Substitutions in a nanobody designed against an ECF sigma factor

The target was an RNA polymerase sigma-70 factor of the ECF subfamily from Sphingomonadaceae, possibly a single domain of it. The site was helical and combined an arginine cluster with leucine, tyrosine and glutamine side chains. All structures and binding effects described here were computed, not measured.

Target sequence: MLETCSDSAINAENRPSSCGDEAGETKRRLVRTELAYCYQRYRSMATRRLRDEIMADDAMQTFALKALEHFEQLRDAEAVQAWLRRLFEATLIDLGTRCQRDVASGRPNAAEL

Starting nanobody (VHH): QVQLQESGGGLVQAGGSLRLSCAASGSFKFMLEMDWDRQAPGKQRELVATIIGGSKTNYADSVKGRFTISRDNAKNTVYLQMNSLKPEDTAVYYCNALIFLSGGTLGVYWGQGTQVTVSS

Predicted complex (target, then binder):
């Protein structure tokens, strides 16, 4: 059974200032904090799904970087955990699809980089 | 153990320039994201500049066009070039980073801070 990192401690403190010049940076800092808080749980999920520690670490790096680079897609602070979960799932699916295509086609997989 | 060490702070006249450095040391894979924050006496800490991955940068509106964040991966160092300094830029500047550690852990690390004082 997979558990979310949405437990408890974040809800009351997830009210960044939504006005002013720094609203986008408030979202990015929220994403950074949530990633650090939930990282080990997501890494455990990735390891179980991919059955490969190296691929799991690659997936986690890809996931974290995408979240930090695309934080503007987060509509509001209260959605950060759901948004991260969707991004994580998409990352694992994309990586799994590339691995299947690489095996079938004989191309090297992305783990080289 | 990862440690961040800031340097380059000091006293400068308004209109002048300073370059802050933040060197990362210890056992880690790489820094995903590095920020400069600042805190003036009696005020809340505020984000000044961010560099994400190798190249995506963001700045607080109060410093856009005057400050530039950059990184040198060979030296594990992030820089903040501060031009056209104003008295309002007076603060302690803190480096902080989101770092992948060896062993598959992700953590946030902070430096001790470096004082920047801009006199009129």
């Amino acid at each position: 059974m997979l558990e979310t990192c949405s437990d408890s401690a974040i809800n009351a403190e997830n009210r960044p200032s939504s006005c002013g010049d720094e609203a986008g940076e408030t979202k990015r800092r929220l994403v950074r904090t949530e990633l650090a808080y939930c990282y080990q749980r997501y890494r455990s999920m990735a390891t179980r799904r991919l059955r490969d520690e190296i691929m799991a670490d690659d997936a986690m790096q890809t996931f974290a970087l995408k979240a930090l680079e695309h934080f503007e897609q987060l509509r509001d602070a209260e959605a950060v955990q759901a948004w991260l979960r969707r991004l994580f799932e998409a990352t694992l699916i994309d990586l799994g699809t590339r691995c299947q295509r690489d095996v079938a086609s004989g191309r090297p997989n992305a783990a080289e980089l | 153990q990862v440690q961040l060490q800031e340097s380059g702070g000091g006293l400068v006249q308004a209109g002048g320039s300073l370059r802050l450095s933040c060197a990362a040391s210890g056992s880690f894979k790489f820094m995903l994201e590095m920020d400069w924050d600042r805190q003036a006496p009696g005020k809340q800490r505020e984000l000044v500049a961010t560099i994400i991955g190798g190249s995506k940068t963001n700045y607080a509106d109060s410093v856009k066009g005057r400050f530039t964040i950059s990184r040198d991966n060979a030296k594990n160092t992030v820089y903040l070039q501060m031009n056209s300094l104003k008295p309002e830029d007076t603060a302690v500047y803190y480096c902080n980073a989101l770092i992948f550690l060896s062993g598959g852990t992700l953590g946030v690390y902070w430096g001790q801070g470096t004082q920047v004082t801009v006199s009129s």

Numbering is sequential along each chain and follows no antibody scheme. Initially, binder Glu33 and Asp35 in CDR1 formed salt bridges with the target's arginine cluster (Arg28, Arg29 and Arg32). Binder Leu32, Ile52 and Leu98 gathered around target Leu68, while binder Phe100 and Leu106 in CDR3 lay against target Tyr39. This design was the first running best.

(1) As a result of Lys29→Asp/Asp35→Leu, predicted affinity decreased sharply. Binder position 29 had no stable contact before or after. Asp35 had paired with all three target arginines, whereas leucine only grazed Arg32, and the binder shifted. Lost charge pairing was the likely cause, although the substitutions were not tested separately.

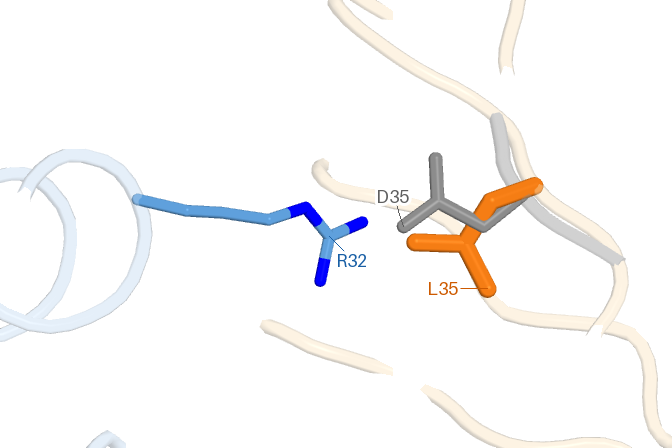
Asp35→Leu near target Arg32, with the old binder superposed on the new pose (old side chain gray, new orange, target residues blue). Here and below, any dashes link polar atoms that lie close in one sampled model; a bond that most other predictions lack is treated as absent in the text.

(2) For the Asn58→Ile/Leu106→Gln variant, binding was expected to be on par with the running best's. In CDR2, position 58 traded marginal contact with target Arg28 for packing against Phe71. Binder Gln106 lost target Leu35, kept Tyr39 and hydrogen-bonded to the Ala36 backbone. Gains and losses may have balanced in the shifted pose.

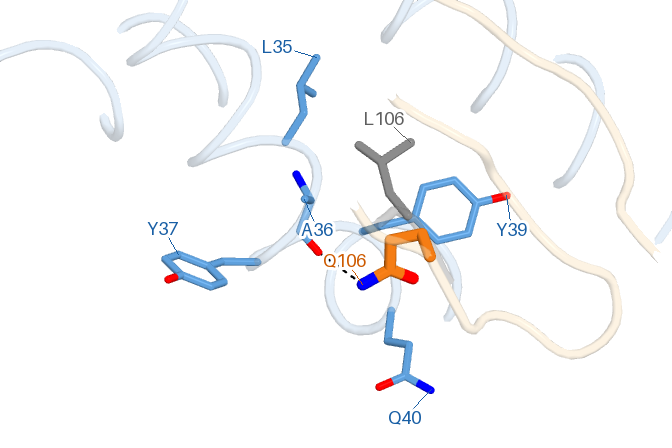
Leu106→Gln with target Leu35, Ala36 and Tyr39, the old binder superposed on the new pose.

(3) Owing to Phe30→Tyr/Asp35→Ile, the modelled complex weakened. Either aromatic ring at binder position 30 rested on target Gln61. Isoleucine, however, could replace none of aspartate's three salt bridges, and the pose moved, again suggesting that the arginine cluster needed an acidic partner.

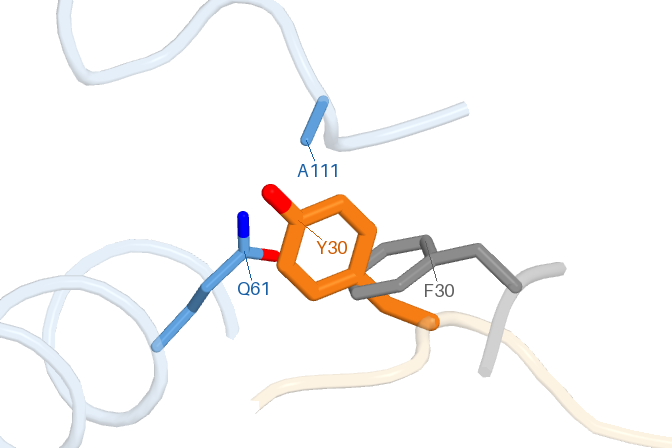
Phe30→Tyr beside target Gln61.

(4) Against the target, the Asp35→Glu/Gly104→Leu form was predicted to perform worse than the running best. Binder Glu35 paired with target Arg28 and Arg29 but missed Arg32. In CDR3, Leu104 simply retained glycine's backbone hydrogen bond to target Gln40. The binder shifted, perhaps to accommodate the longer acid.

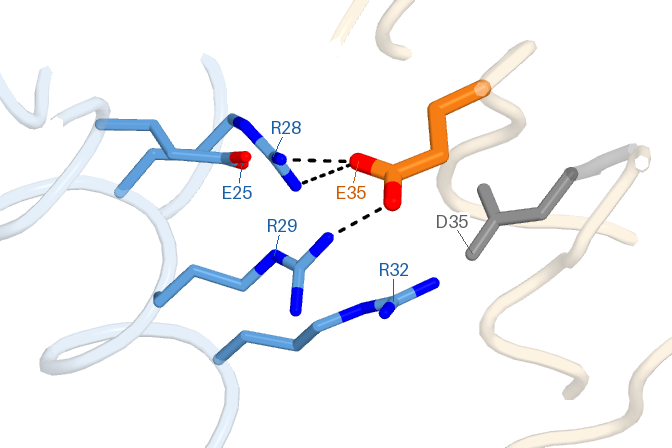
Asp35→Glu among target Glu25, Arg28, Arg29 and Arg32.

(5) With Asn58→Leu/Thr105→Val, the computed affinity of the binder for the target stayed about where it was. Binder Leu58 reached target Phe71, as isoleucine had, while position 105 remained at the fringe of target Tyr39 and Gln40. In the altered pose, binder Asp35 lost target Arg29, possibly offsetting the new hydrophobic contact.

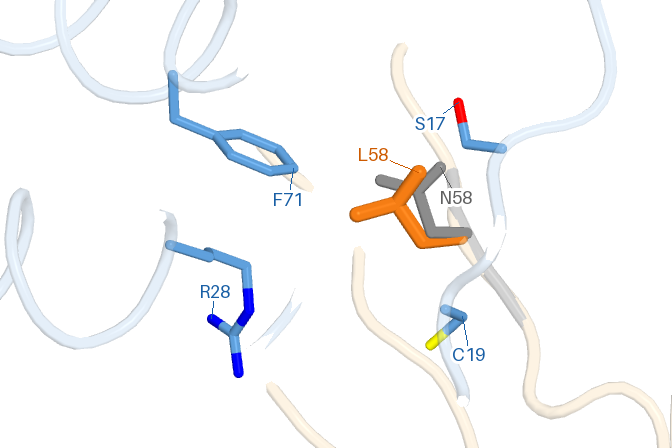
Asn58→Leu with target Arg28 and Phe71, the old binder superposed on the new pose.

(6) As a result of Asp35→Glu/Gly53→Met, predicted affinity decreased. Glutamate kept all three salt bridges this time, and binder Met53 lay against target Gln61, where glycine had only skimmed Leu65. However, the pose changed, separating binder Thr50 from target Arg28 and binder Val108 from target Arg32. Preserving the charge apparently did not guarantee the surrounding fit.

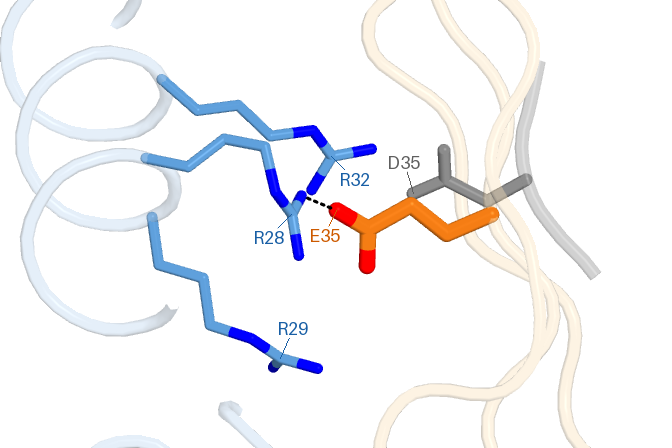
Asp35→Glu facing target Arg28, Arg29 and Arg32.

(7) For the Gly53→Ile/Leu98→Glu variant, binding was expected to be far weaker than the running best's. Binder Leu98 had contacted target Arg32 and Leu68, but the variant could not be placed reliably, so its contacts offered no explanation. Burying a charge beside leucine or crowding CDR2 could have contributed.

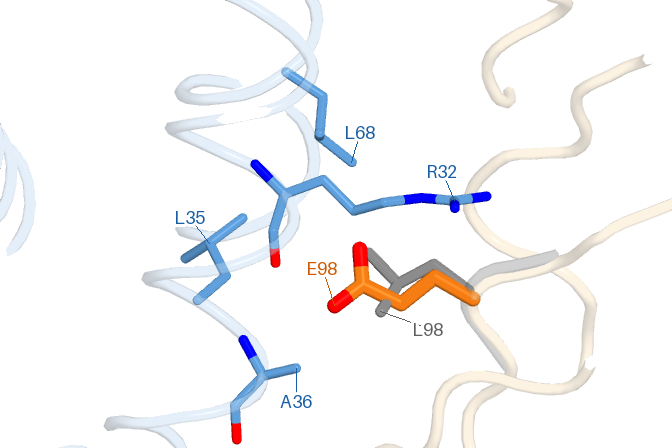
Leu98→Glu near target Arg32 and Leu68, the variant superposed on the earlier design's pose.

(8) After Lys29→Leu/Ile52→Leu, the modelled complex stayed about as strong as before. Binder position 29 still lacked a stable partner. Leu52 extended CDR2 packing from target Leu68 to Leu65 and Glu69, but binder Leu98 lost target Leu68 and binder Thr50 lost its hydrogen bond to target Arg28, plausibly cancelling the gain.

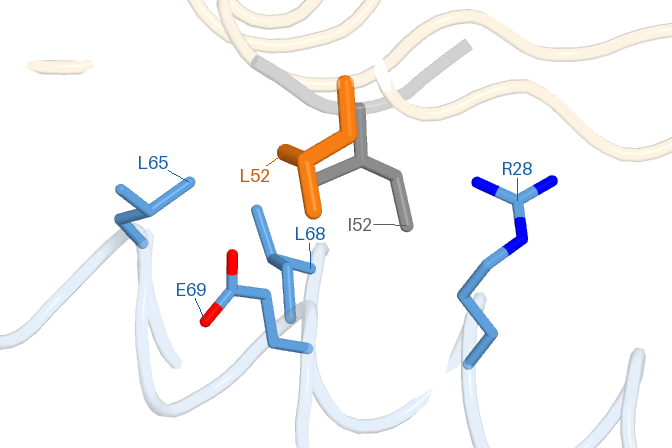
Ile52→Leu with target Leu65, Leu68 and Glu69.

(9) Against the target, the Asp35→Glu/Ile52→Phe form was predicted to perform far worse than the running best. Binder Glu35 retained the three salt bridges, and Phe52 added target Glu69 to the existing Leu68 contact. Yet the binder moved, and its Glu33, Phe100 and Val108 each lost packing. Two enlarged side chains may have prevented it from seating closely.

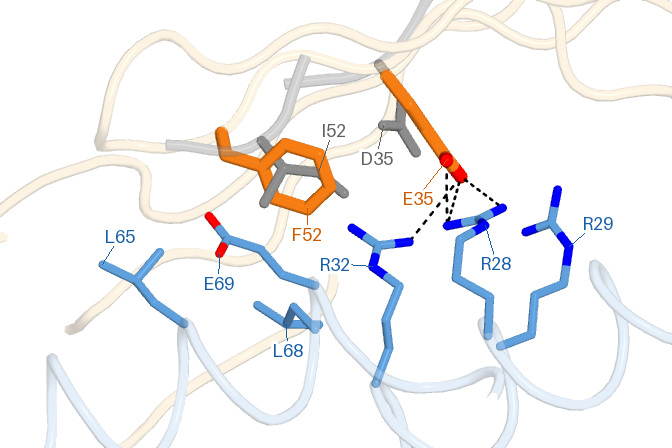
Asp35→Glu/Ile52→Phe with target Arg28, Arg29, Arg32, Leu68 and Glu69.

(10) With Phe30→Leu/Asn58→Ser/Leu98→Gly/Gly104→Asp, computed affinity fell. The smaller residues at binder positions 30 and 98 gave up close packing with target Gln61, Arg32 and Leu68, and binder Ser58 had no lasting contact. Binder Asp104 met target Arg43 without forming a salt bridge. Loss of hydrophobic surface was a plausible cause.

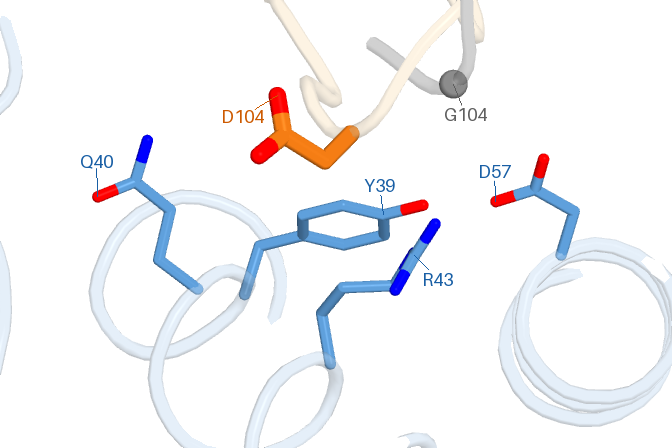
Gly104→Asp near target Gln40 and Arg43.

(11) As a result of Phe30→Thr/Ile52→Trp/Ala97→Gln/Leu106→Val, predicted affinity decreased. Binder Trp52 gained target Arg28 and a hydrogen bond to the Leu68 backbone, binder Val106 exchanged target Leu35 for Ala36, and position 97 stayed peripheral. Binder Thr30 largely lost target Gln61, and binder Thr50 lost its hydrogen bond. These mixed changes pointed to no single cause.

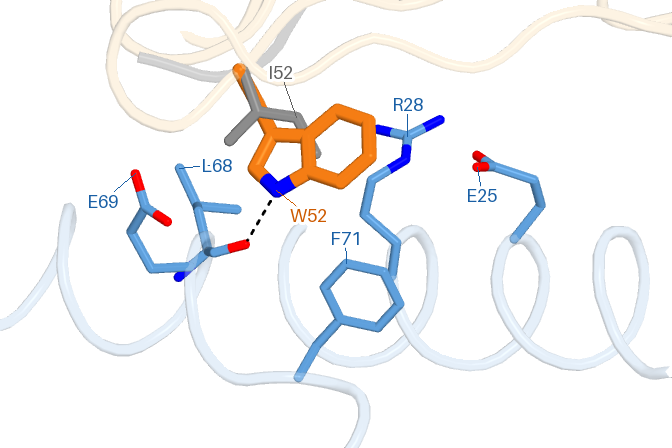
Ile52→Trp with target Arg28 and Leu68, the old binder superposed on the new pose.

(12) For the Asn58→Arg/Gly104→Pro variant, binding was expected to be stronger than the running best's. Unlike asparagine, the long, cationic Arg58 reached target Phe71 and formed salt bridges with Glu25 and Glu72, despite the nearby positive charge of target Arg28. Binder Pro104 kept the backbone hydrogen bond to target Gln40, added packing against Arg43 and may have stiffened CDR3. Either substitution could have been responsible, and both were carried forward.

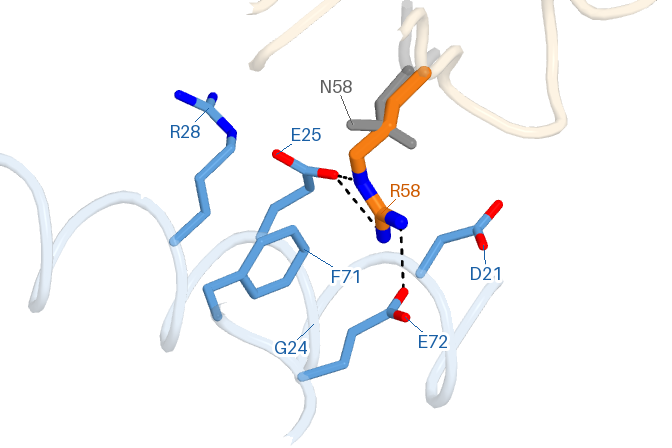
Asn58→Arg among target Glu25, Arg28, Phe71 and Glu72.

(13) Owing to Gly54→Ser/Val108→Glu, the modelled complex weakened relative to the new running best. Binder position 54 had no stable contact in either form. Glu108 replaced valine's packing against target Arg32 with a salt bridge, while binder Asp35 lost its bridge to target Arg29. Charge pairing may therefore have been merely redistributed.

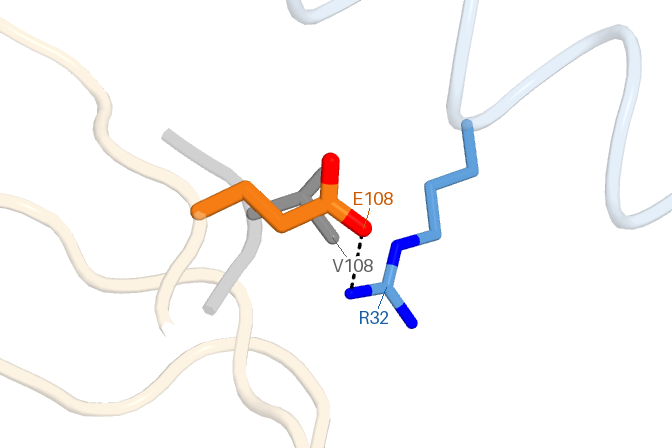
Val108→Glu beside target Arg32.

(14) Against the target, the Glu33→Leu/Thr50→Asp/Gly53→Glu/Asn96→Ser form was predicted to perform worse than the running best. Binder Leu33 forfeited salt bridges to target Arg28 and Arg32, and binder Asp50 restored only the former. Position 53 remained marginal, and binder Ser96 preserved the hydrogen bond to target Arg32. The pose shifted and binder Arg58 lost both its bridges, making poorer charge pairing a likely explanation.

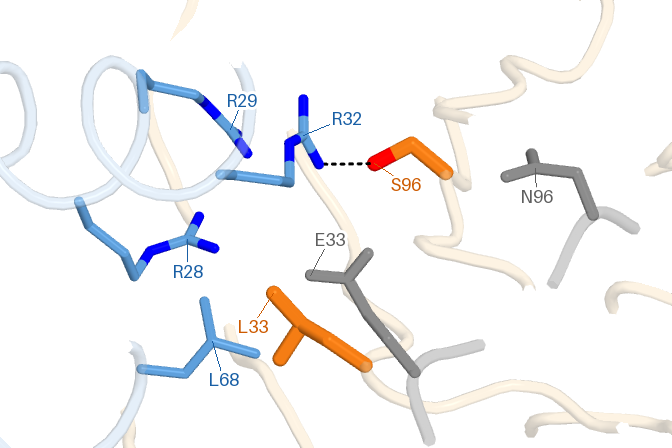
Glu33→Leu/Asn96→Ser with target Arg28, Arg32 and Leu68.

(15) With Thr105→Gly/Val108→Glu, computed affinity rose. This time binder Glu108 kept valine's packing against target Arg32 alongside the salt bridge, and hydrogen-bonded to target Thr33. Binder Gly105 stayed peripheral, while binder Phe100 gained target Met60. The contrast with trial 13 suggested that the glutamate's value depended on its accompanying substitution, with glycine perhaps letting CDR3 settle. Both substitutions were kept.

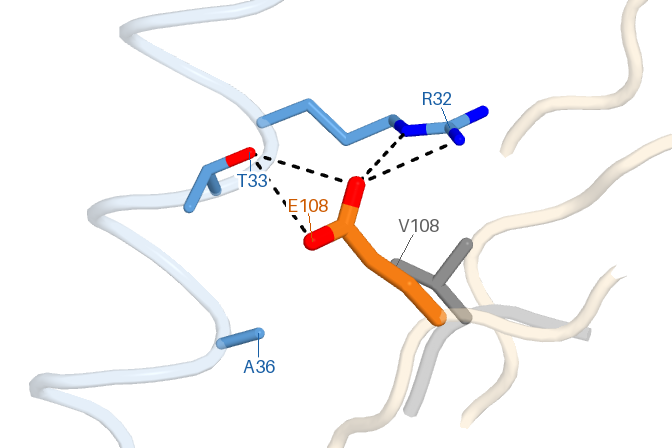
Val108→Glu with target Arg32, Thr33 and Ala36.

(16) As a result of Phe30→Tyr/Ile52→Leu/Gly54→Ser/Lys56→Ile, predicted affinity increased. In this background, binder positions 30 and 54 had no stable contacts before or after. Leu52 again spread from target Leu68 onto Leu65 and Glu69, while binder Ile56 stayed against target Glu69 without lysine's hydrogen bond. A more hydrophobic CDR2 face may have helped, although Leu52 had brought no net gain in trial 8. All four substitutions were retained.

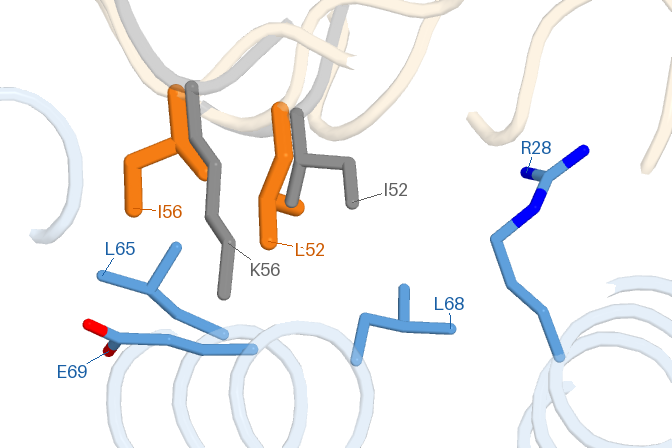
Ile52→Leu/Lys56→Ile with target Leu65, Leu68 and Glu69.

(17) For the Asn96→Thr/Gly105→Asn variant, binding was expected to be weaker than the running best's. Binder Thr96 maintained the hydrogen bond to target Arg32, and binder Asn105 gained one to target Gln40. However, binder Phe100 withdrew from target Met60 and Ala64, and that nonpolar packing may have been worth more than the added polar contact.

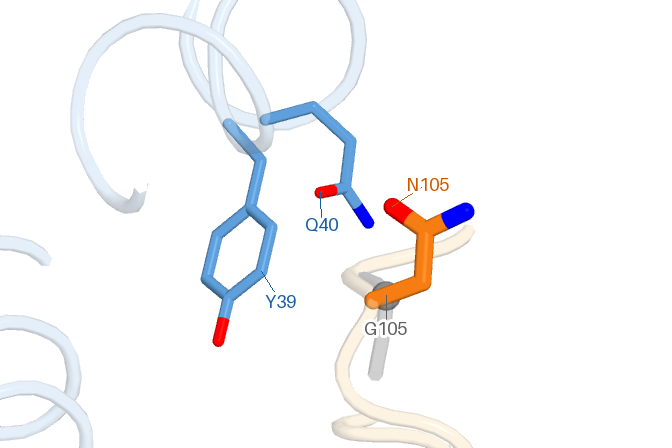
Gly105→Asn beside target Tyr39 and Gln40.

The best design overall came from trial 16 and combined the substitutions of trials 12, 15 and 16. It was predicted to bind far better than the starting nanobody, and its interface was modelled with confidence.

Final sequence: QVQLQESGGGLVQAGGSLRLSCAASGSFKYMLEMDWDRQAPGKQRELVATILGSSITRYADSVKGRFTISRDNAKNTVYLQMNSLKPEDTAVYYCNALIFLSGPGLGEYWGQGTQVTVSS

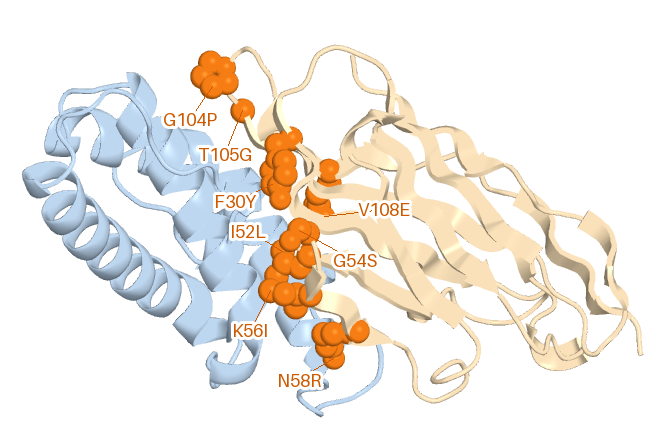
The final complex, with the target pale blue, the binder pale orange and side chains differing from the start shown as orange spheres.

The predictions favored a binder that met target Arg28 and Arg32 with acids, namely Glu33, Asp35 and, alongside Gly105, Glu108. Binder Asn96 and Leu98 supported these with a hydrogen bond and packing at target Arg32. Hydrophobic side chains suited the neighboring surface, with binder Leu32, Leu52 and Ile56 along the target helix from Ala64 to Glu69, and binder Phe100 and Leu106 around target Tyr39. Binder Arg58 and Pro104 were favored as a pair, although in the final model Arg58 kept only its packing against target Phe71. That model also paired binder Lys29 with target Asp57.

The predictions disfavored every variant that replaced binder Asp35, even with glutamate, as well as those that removed Glu33 or Leu98 or placed an aromatic ring at position 52. Each of these changes came with others, so their individual costs remained inferences. Overall, the predictions favored preserving the acids and the surrounding hydrophobic fit over adding a polar contact at their expense.